# Reading a minibinder interface on ETT1

The binder covers a mostly helical surface of Enhancer of translation termination 1 (ETT1) from Yarrowia lipolytica, where nonpolar side chains lie among acidic residues and lysines. It is a 98-residue minibinder that meets this surface with its first and second helices.

Target sequence: MAKRPLGLNKANKSKKKKLDSAEKAEKAVAKEISPENDESAEPAPALTLDADEEDDMGQLESLYKNWTSSERDSPRILHGVVHECDSLLQKAKGEGLPARFHEIYAASLLDLAEFADKKKPVKKKKVKSDDVAPETSDMFVDAALERVETGLEQYPEDAGLLFVKSRALKQDIDEKMSAVSKEERKETAKKMISQLNKILEVFKLAQKHASTVTPAQLDVVEELIELSGALESVVKQSDISETTLVACEKFYNEILASEKDENTVKKAHRGVGTCKMIVADSLLDLLDDDDEDNDDTVELAKKNLKAAIEHFQKSETDEDGEFMVTLAETMIQYGNLFETESDDQKKWYGEAVKRLRQAQRLGVGKYDEMILELEDD

Starting binder sequence: SKERIRELMKKLLKLLERIEQLAEKIEELAKEGDPETVRELSLKIQELEYRLMLLAFKILRLKRHGSPEEVEELEQEIERLEDEIQKLEEELEQLSKE

Predicted starting complex, target first:
């Protein structure tokens, strides 16, 4: 009972927060003014240590907080953080720096990679210099990995360093996939798929040492799920890679069983829902138009989409228009699996329309034509 | 062989339905039960659902090119999963009597 889908195309479903370098200068100035004014009542260095050498970490933390509390669209803030890190390295003269220093440095290098140009496939060996700052996204990722490993040599169980390592390793896969020729992509993707579970294990180890996890830290798990799908698409096997997607869902369920922070719990619900939605998509991709036994596969897909909707609804807020669109798309996919013009199809299309209208009221997207088509049934 | 694969999928769907019924009973137990026991049961059910979904993909792949040996292996795995589900059903039945 497959229908012509009336749902949103994947271009409207983009969740990537790509920051164009053209926007960075204006927003950098606005962000530096805004966060510092809100917190200028108490300089961090003065609370911990008066004007001594350990004020340097307090200053670094303050600079990094300007970045993390901003809209993260100004690489000038990050360049300031990295410059301060370089200064502290020179000042230390081979003495050990705390784990938090290495964490901030590596995280800032990794965030800078998002603003850098991509490395192009190499036709000829290029001359490299150790005194040249990273200029391409892969160079920033490599520098972040080196920094993390340096920190882990001294602090092998540090949760912050392990969280950054998981981020860096995931991004390293993206960089390697961008750098290979078209002929090498499939073989490279197969190798990278086998590494995804190892990255999740690094993340789990970080969470074990931290005894908790923040919603922002969980972004890596979402990125692993997305990367798993992208790599499997390149490999073009009929097999579904069971290890990463299911391992991430299992991990999210473990968080739901143990965590109490409302925002972390909501993010884990979104994680489970996303995994179930992807499973349903994979099941539906296995449908054969000539196979009389498709009903069982559609039933499995319906079970997964229903569960995904239930989890998404537990994480729904009135303020997140982009998530409303994600939920609506899932409801449309579910409705598509019902008989044309059935009460169930109309119900779920109606639920999707509610979310699309609210997303539009929040300024997210334009869905008038799609709403009209969903309501014409 | 094709008939055996069809029977495997139907049995898998029935096992998923039994898992759904277990999940509903655990939600009822959560209202008055020991929180740690409820948490452990919930994780066990999610693990069984995980294994059943992996098995579903293996069954679907067999429709395209499965051998009798592969079908037998999946039949044995479904029987193991059914036994585990039954054990959980008995455990939950015992807890609900208290």
């Amino acid at each position: 009972m497959a229908k012509r889908p009336l749902g949103l195309n994947k271009a409207n479903k983009s969740k990537k927060k790509k920051l164009d370098s053209a926007e960075k200068a204006e927003k950098a100035v606005a962000k530096e003014i805004s966060p510092e004014n809100d917190e200028s009542a108490e300089p961090a260095p003065a609370l911990t240590l008066d004007a001594d050498e350990e004020d340097d970490m307090g200053q670094l933390e303050s600079l990094y907080k300007n970045w993390t509390s901003s809209e993260r669209d100004s690489p000038r803030i990050l360049h300031g953080v990295v410059h301060e890190c370089d200064s502290l390295l020179q000042k230390a003269k081979g003495e050990g720096l705390p784990a938090r220093f290495h964490e901030i440095y590596a995280a800032s290098l990794l965030d800078l990679a998002e603003f850098a140009d991509k490395k192009k496939p190499v036709k000829k060996k290029k001359v490299k210099s150790d005194d040249v700052a990273p200029e391409t996204s892969d160079m920033f990722v490599d520098a972040a990995l080196e920094r993390v490993e340096t920190g882990l040599e001294q602090y092998p169980e540090d949760a912050g360093l392990l969280f950054v390592k998981s981020r860096a390793l995931k991004q390293d896969i993206d960089e390697k996939m961008s750098a290979v020729s078209k002929e090498e992509r499939k073989e490279t993707a197969k190798k990278m798929i086998s590494q995804l579970n190892k990255i999740l294990e690094v993340f789990k180890l970080a969470q074990k040492h931290a005894s908790t996890v923040t919603p922002a830290q969980l972004d890596v798990v979402e990125e692993l799920i997305e990367l798993s799908g992208a790599l499997e698409s390149v490999v073009k096997q009929s097999d579904i890679s069971e290890t990463t997607l299911v391992a991430c869902e299992k991990f999210y369920n473990e968080i739901l069983a143990s965590e109490k922070d409302e925002n972390t719990v909501k993010k884990a619900h979104r994680g489970v829902g996303t995994c179930k939605m992807i499973v349903a998509d994979s099941l539906l991709d296995l449908l054969d138009d000539d196979d009389e036994d498709n009903d069982d596969t559609v039933e499995l897909a319906k079970k997964n989409l229903k569960a995904a909707i239930e989890h998404f609804q537990k994480s729904e807020t009135d303020e997140d228009g982009e998530f409303m669109v994600t939920l609506a798309e899932t409801m449309i996919q579910y409705g598509n699996l019902f008989e044309t013009e059935s009460d169930d199809q109309k119900k779920w299309y109606g639920e999707a329309v509610k979310r699309l209208r609210q997303a539009q009221r929040l300024g997210v997207g334009k869905y008038d034509e799609m709403i009209l088509e969903l309501e014409d049934d | 062989s094709k008939e055996r694969i069809r029977e495997l999928m139907k049995k898998l769907l029935k096992l998923l339905e039994r898992i759904e019924q277990l999940a509903e009973k655990i939600e009822e137990l959560a209202k008055e039960g020991d929180p740690e026991t409820v948490r452990e049961l919930s994780l066990k059910i999610q693990e069984l659902e995980y294994r059943l979904m992996l098995l579903a993909f293996k069954i679907l792949r067999l429709k395209r090119h499965g051998s009798p040996e592969e079908v037998e292996e999946l039949e044995q795995e479904i029987e193991r999963l059914e036994d585990e589900i039954q054990k959980l059903e008995e455990e939950l039945e015992q807890l609900s009597k208290e």

Every structure and every effect on binding described here is a computed prediction, not a measurement. Each step makes substitutions in the working design, the best one so far, and is compared with it. Residues numbered up to 98 are the binder's, and those numbered above 200 are the target's.

## Along the second helix

Step 1. What is the effect of S42A with L60I, both in helix 2?

Result: The pair is predicted to be neutral and is not kept. Neither serine nor alanine at 42 has a steady contact with ETT1. Ile60 rests against target Leu286 and Thr297 just as leucine does, suggesting that either nonpolar shape suits this spot.

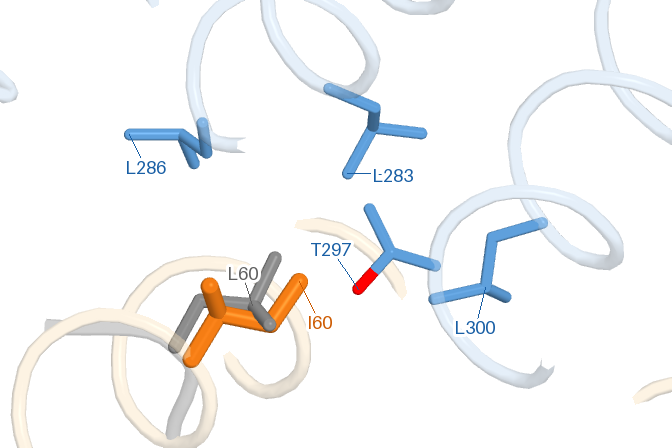
L60I beside target Leu286, Thr297 and Leu300, with the old side chain gray, the new one orange and target residues blue. Dashes in these pictures mark polar contacts in a single prediction; the discussion ignores those that don't recur across predictions.

Step 2. How does the design fare with S42A and L43R?

Result: No real change is predicted, so the starting design stays. Leu43 lies against target Glu254. Arginine could in principle pair with that acid, but Arg43 finds no lasting partner on the target, and neither does Ala42.

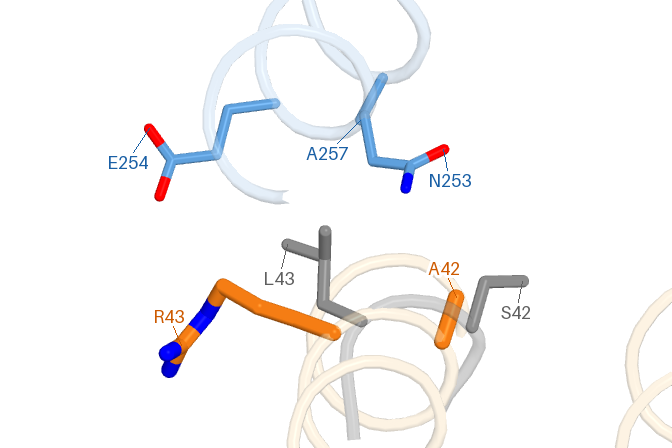
L43R and S42A near target Asn253, Glu254 and Ala257.

Step 3. What follows from combining S42A with Q46M?

Result: These substitutions are predicted to be harmless but no improvement, and are set aside. Nonpolar Met46 touches target Asn253 as polar Gln46 does, so this contact seems not to need an amide. Binder Tyr50 also comes against Asn253, while Ala42 stays out of contact.

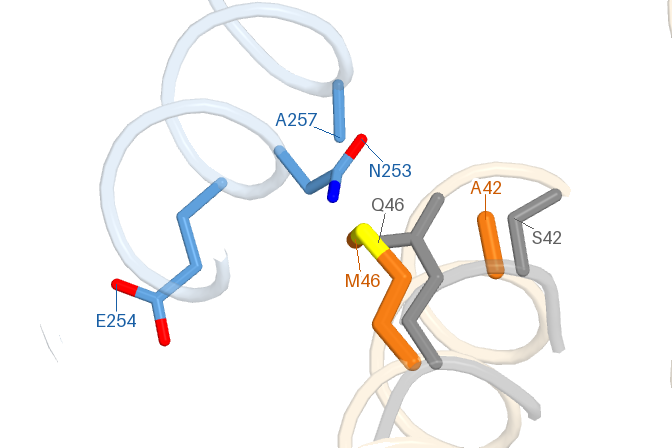
Q46M and S42A with target Asn253, Glu254 and Ala257.

## The middle of helix 2 and the neighbouring helix

Step 4. What happens when S42A accompanies Y50I?

Result: There is a slight predicted gain, and both substitutions enter the working design. Tyr50 leans on target Val246, whereas Ile50 also meets Glu249 and Lys250, whose side chains have carbon stretches that can accommodate a nonpolar neighbour. Salt bridges appear from binder Arg6 to target Glu292 and from binder Lys63 to target Asp293. Ala42 still has no steady contact, but neither substitution is tested alone here.

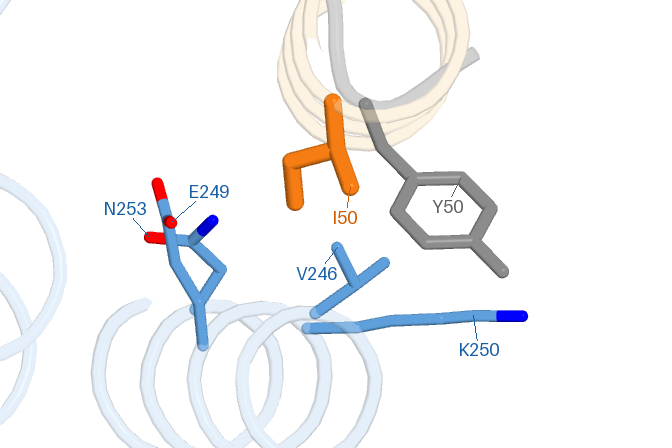
Y50I among target Val246, Glu249, Lys250 and Asn253.

Step 5. What do M9F, in helix 1, and I50Y do together?

Result: They are expected to hurt binding. Phe9 keeps methionine's contact with target Asp296 but trades Leu300 for Thr297. Tyr50 retains isoleucine's neighbours and adds a hydrogen bond to Asn253, while binder Met53 loses target Val279 and binder Leu43 loses Ala257. The lost packing may outweigh the new bond.

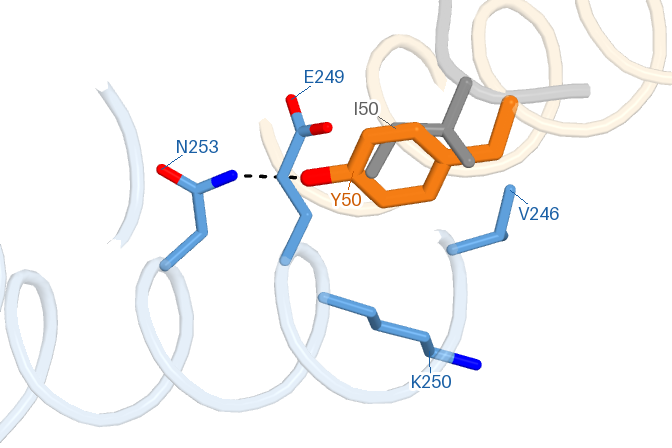
I50Y facing target Val246, Glu249, Lys250 and Asn253.

Step 6. How does L12I with I50Y compare with the working design?

Result: The predicted effect is negative. In helix 1, Leu12 grazes target Leu300, and Ile12 has no steady contact. Tyr50 hydrogen-bonds to Asn253 and the backbone of Glu249 and Lys250, yet binder Met53 again parts from Val279. Extra hydrogen bonds need not pay, since exposed polar groups already bond to water.

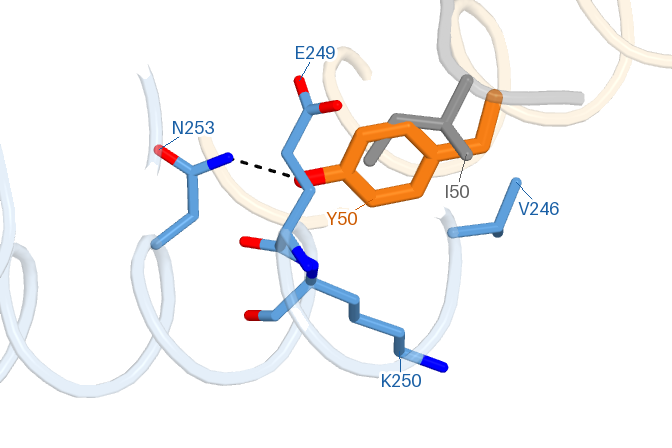
I50Y shown with target Val246, Glu249, Lys250 and Asn253.

Step 7. What comes of the adjacent substitutions E49D and I50Y?

Result: This pair is predicted to be deleterious, so Glu49 and Ile50 stay. The shorter Asp49 preserves the salt bridge to target Lys276 but sits near Glu249, where like charges may repel. Tyr50 bonds to Asn253 and the Glu249 backbone, and binder Arg6 loses its bridge to Glu292. Either substitution could be responsible.

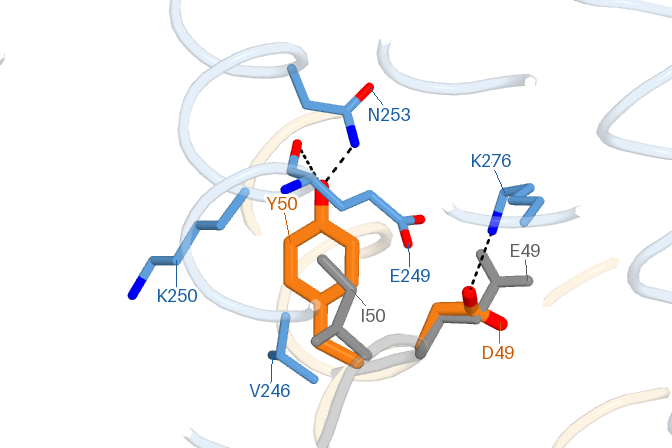
I50Y and E49D near target Val246, Glu249, Asn253 and Lys276.

Step 8. What does I50F do on its own?

Result: It is predicted to be beneficial, and Phe50 joins the working design. The ring keeps target Val246 and Glu249, leaves Lys250, and reaches Leu245, Cys275, Lys276 and Val279. It appears to fill a largely nonpolar pocket between target helices that isoleucine is too short to reach. Tyrosine is large enough, but its hydroxyl would probably be costly to bury there.

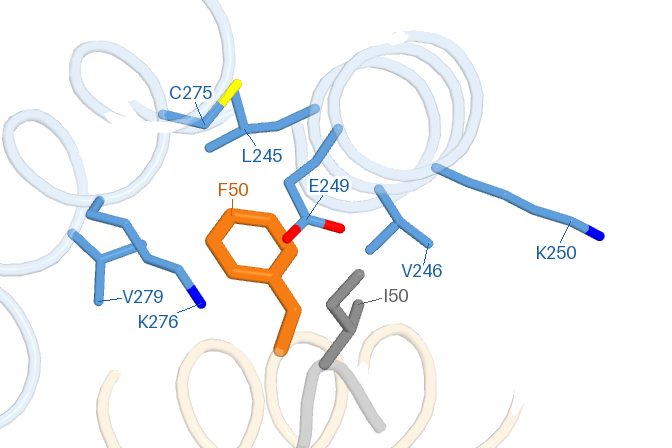
I50F with target Leu245, Val246, Glu249, Cys275, Lys276 and Val279.

Step 9. How does the design respond to F50Y with A56V?

Result: The predicted loss is large. Tyr50 gives up Leu245, Cys275, Lys276 and Val279, and instead hydrogen-bonds to Asn253 and the nearby target backbone. Further along helix 2, Val56 presses on target Leu300, which alanine only brushes. The vacated pocket is a plausible cause, though the added bulk at 56 may contribute.

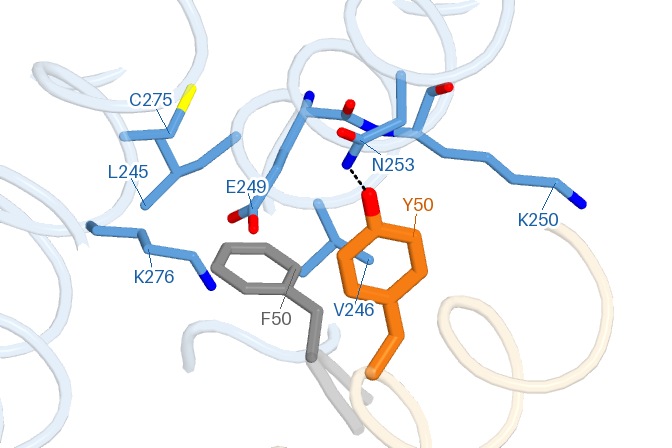
F50Y with target Leu245, Val246, Asn253, Cys275 and Lys276.

Step 10. What is the outcome of L13I plus F50Y?

Result: The combination is predicted to be harmful. Ile13, in helix 1, settles against target Asp296 and Leu300, which leucine only skims. Tyr50, however, keeps only Val246, and the binder shifts on the target. Closer contact from helix 1 apparently cannot make up for what the ring loses.

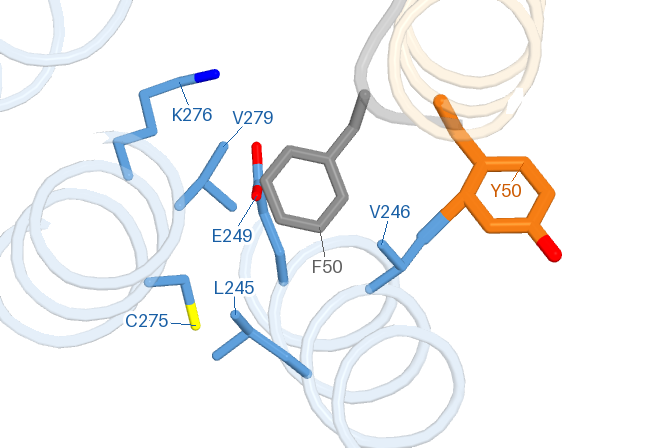
F50Y beside target Leu245, Val246, Cys275 and Val279.

Step 11. What happens with M9L and F50Y?

Result: A loss is predicted, and the working design stands. Leu9 touches target Asp296 in place of methionine's contact with Leu300, and Tyr50 lies against Val246 and Lys250, outside the pocket. The binder shifts here too, and its Lys10 gains a salt bridge to Asp296. Tyrosine's repeated absence from the pocket fits the idea that its hydroxyl is unwelcome there.

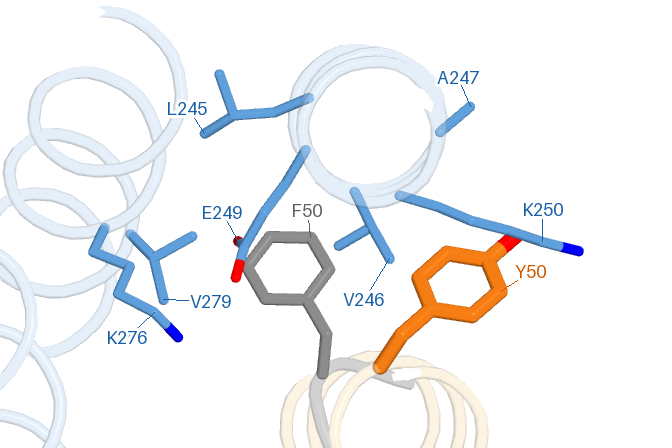
F50Y near target Val246, Lys250, Lys276 and Val279.

## The later turns of helix 2 and the wider interface

Step 12. What does F57M do on its own?

Result: It is expected to help binding, and Met57 is carried forward. Phe57 contacts target Ile240, Ser282, Leu283 and Leu286, while Met57 contacts Val279, Ser282 and Leu283. Binder Leu13 also closes onto Asp296 and Leu300. A flexible nonpolar chain may fit this patch more easily than a rigid ring, though the contacts alone do not explain the gain.

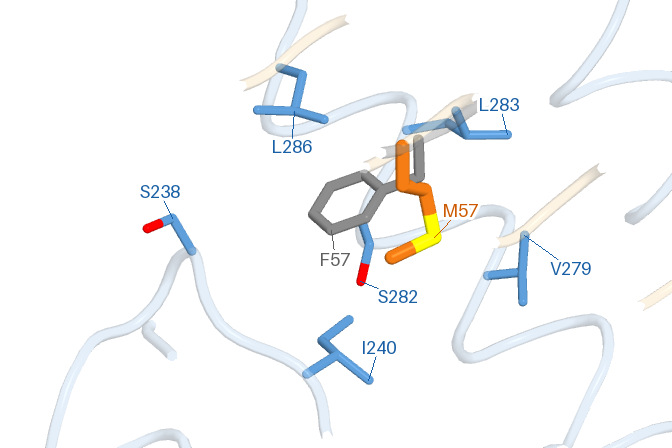
F57M among target Ile240, Val279, Ser282, Leu283 and Leu286.

Step 13. How do E20Y, F50Y and M57F fare together?

Result: The predicted effect is strongly negative. In helix 1, Tyr20 rests on target Lys303 but lacks the charge for glutamate's salt bridge. Tyr50 holds only Val246. Phe57 adds Glu242 and Leu286 to methionine's contacts, a reminder that a side chain can touch more of the target in a design that does worse overall.

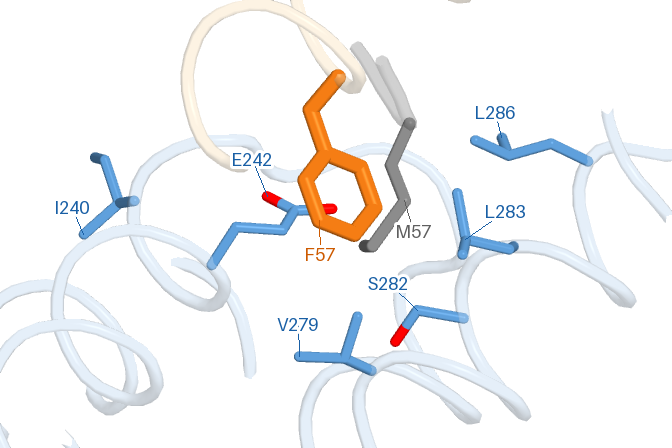
M57F beside target Glu242, Val279, Ser282, Leu283 and Leu286.

Step 14. What is the effect of L43F with F50Y and M57F?

Result: This set is expected to hurt binding considerably. Leu43 spans target Asn253, Glu254 and Ala257, but the bulkier Phe43 meets only Glu254. Tyr50 is again reduced to Val246, and Phe57 extends to Glu242 and Leu286. Because two earlier predicted gains are undone at once, the share owed to L43F is unknown.

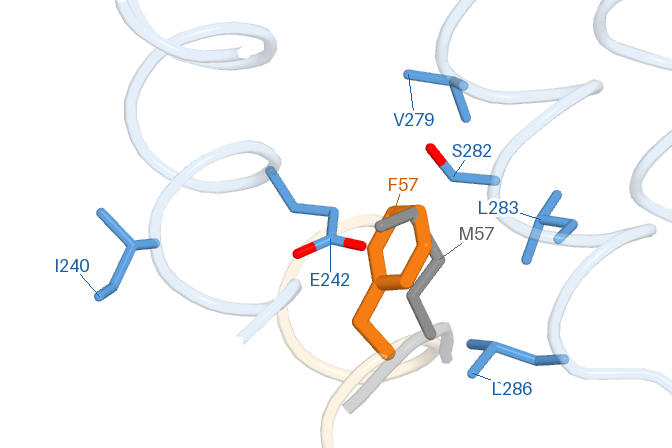
M57F with target Ile240, Glu242, Val279, Leu283 and Leu286.

Step 15. What follows from F50Y, L54M and M57F?

Result: Together they are predicted to be highly deleterious, and none is kept. Leu54 contacts target Glu242, Val246 and Val279, whereas Met54 retains only Val246, as does Tyr50. Phe57 spreads to Ile240 and Glu242. Thinner packing at the centre of the interface probably matters, but the three effects cannot be separated.

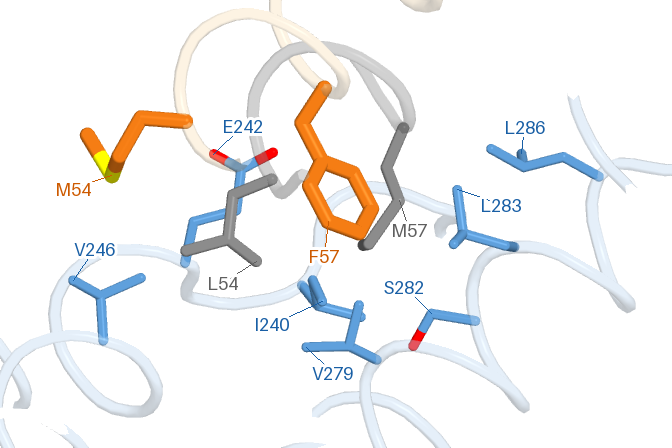
M57F and L54M near target Ile240, Glu242, Val246 and Val279.

## What the ETT1 surface wants

The best design is the one from step 12. It differs from the start by S42A, Y50F and F57M, which together give a large predicted gain and a confidently modelled interface.

Final binder sequence: SKERIRELMKKLLKLLERIEQLAEKIEELAKEGDPETVRELALKIQELEFRLMLLAMKILRLKRHGSPEEVEELEQEIERLEDEIQKLEEELEQLSKE

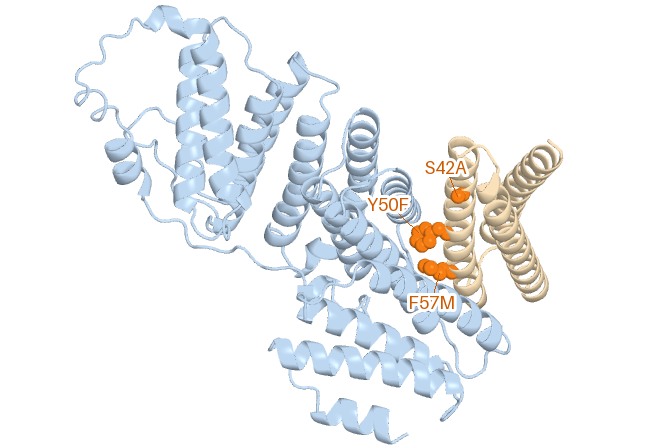
The whole final complex, with the target pale blue, the binder pale orange and side chains that differ from the start as orange spheres.

The predictions favor a nonpolar stripe along binder helix 2. Phenylalanine is preferred at 50, reaching the pocket formed by target Leu245, Val246, Cys275 and Val279. Flexible methionine is preferred to phenylalanine at 57, against Val279, Ser282 and Leu283. These are the two choices supported by single substitutions. Binder Leu43, Met53, Leu54 and Leu60 extend the packing, joined by Leu13 from helix 1.

Around that stripe, the model pairs opposite charges: binder Arg6 with target Glu292, Glu20 with Lys303, Glu47 with Lys250, Lys58 with Glu242, and Lys63 with Asp291 and Asp293. In the starting design, positions 42, 43, 46 and 60 appear tolerant of the substitutions tried.

Above all, the predictions argue against tyrosine at 50. It never fills the pocket, and every design that restores it shows a predicted loss, although always alongside other changes. More tentatively, they favor keeping the charge at 20 and leucine at 54, and avoiding an aspartate close to target Glu249.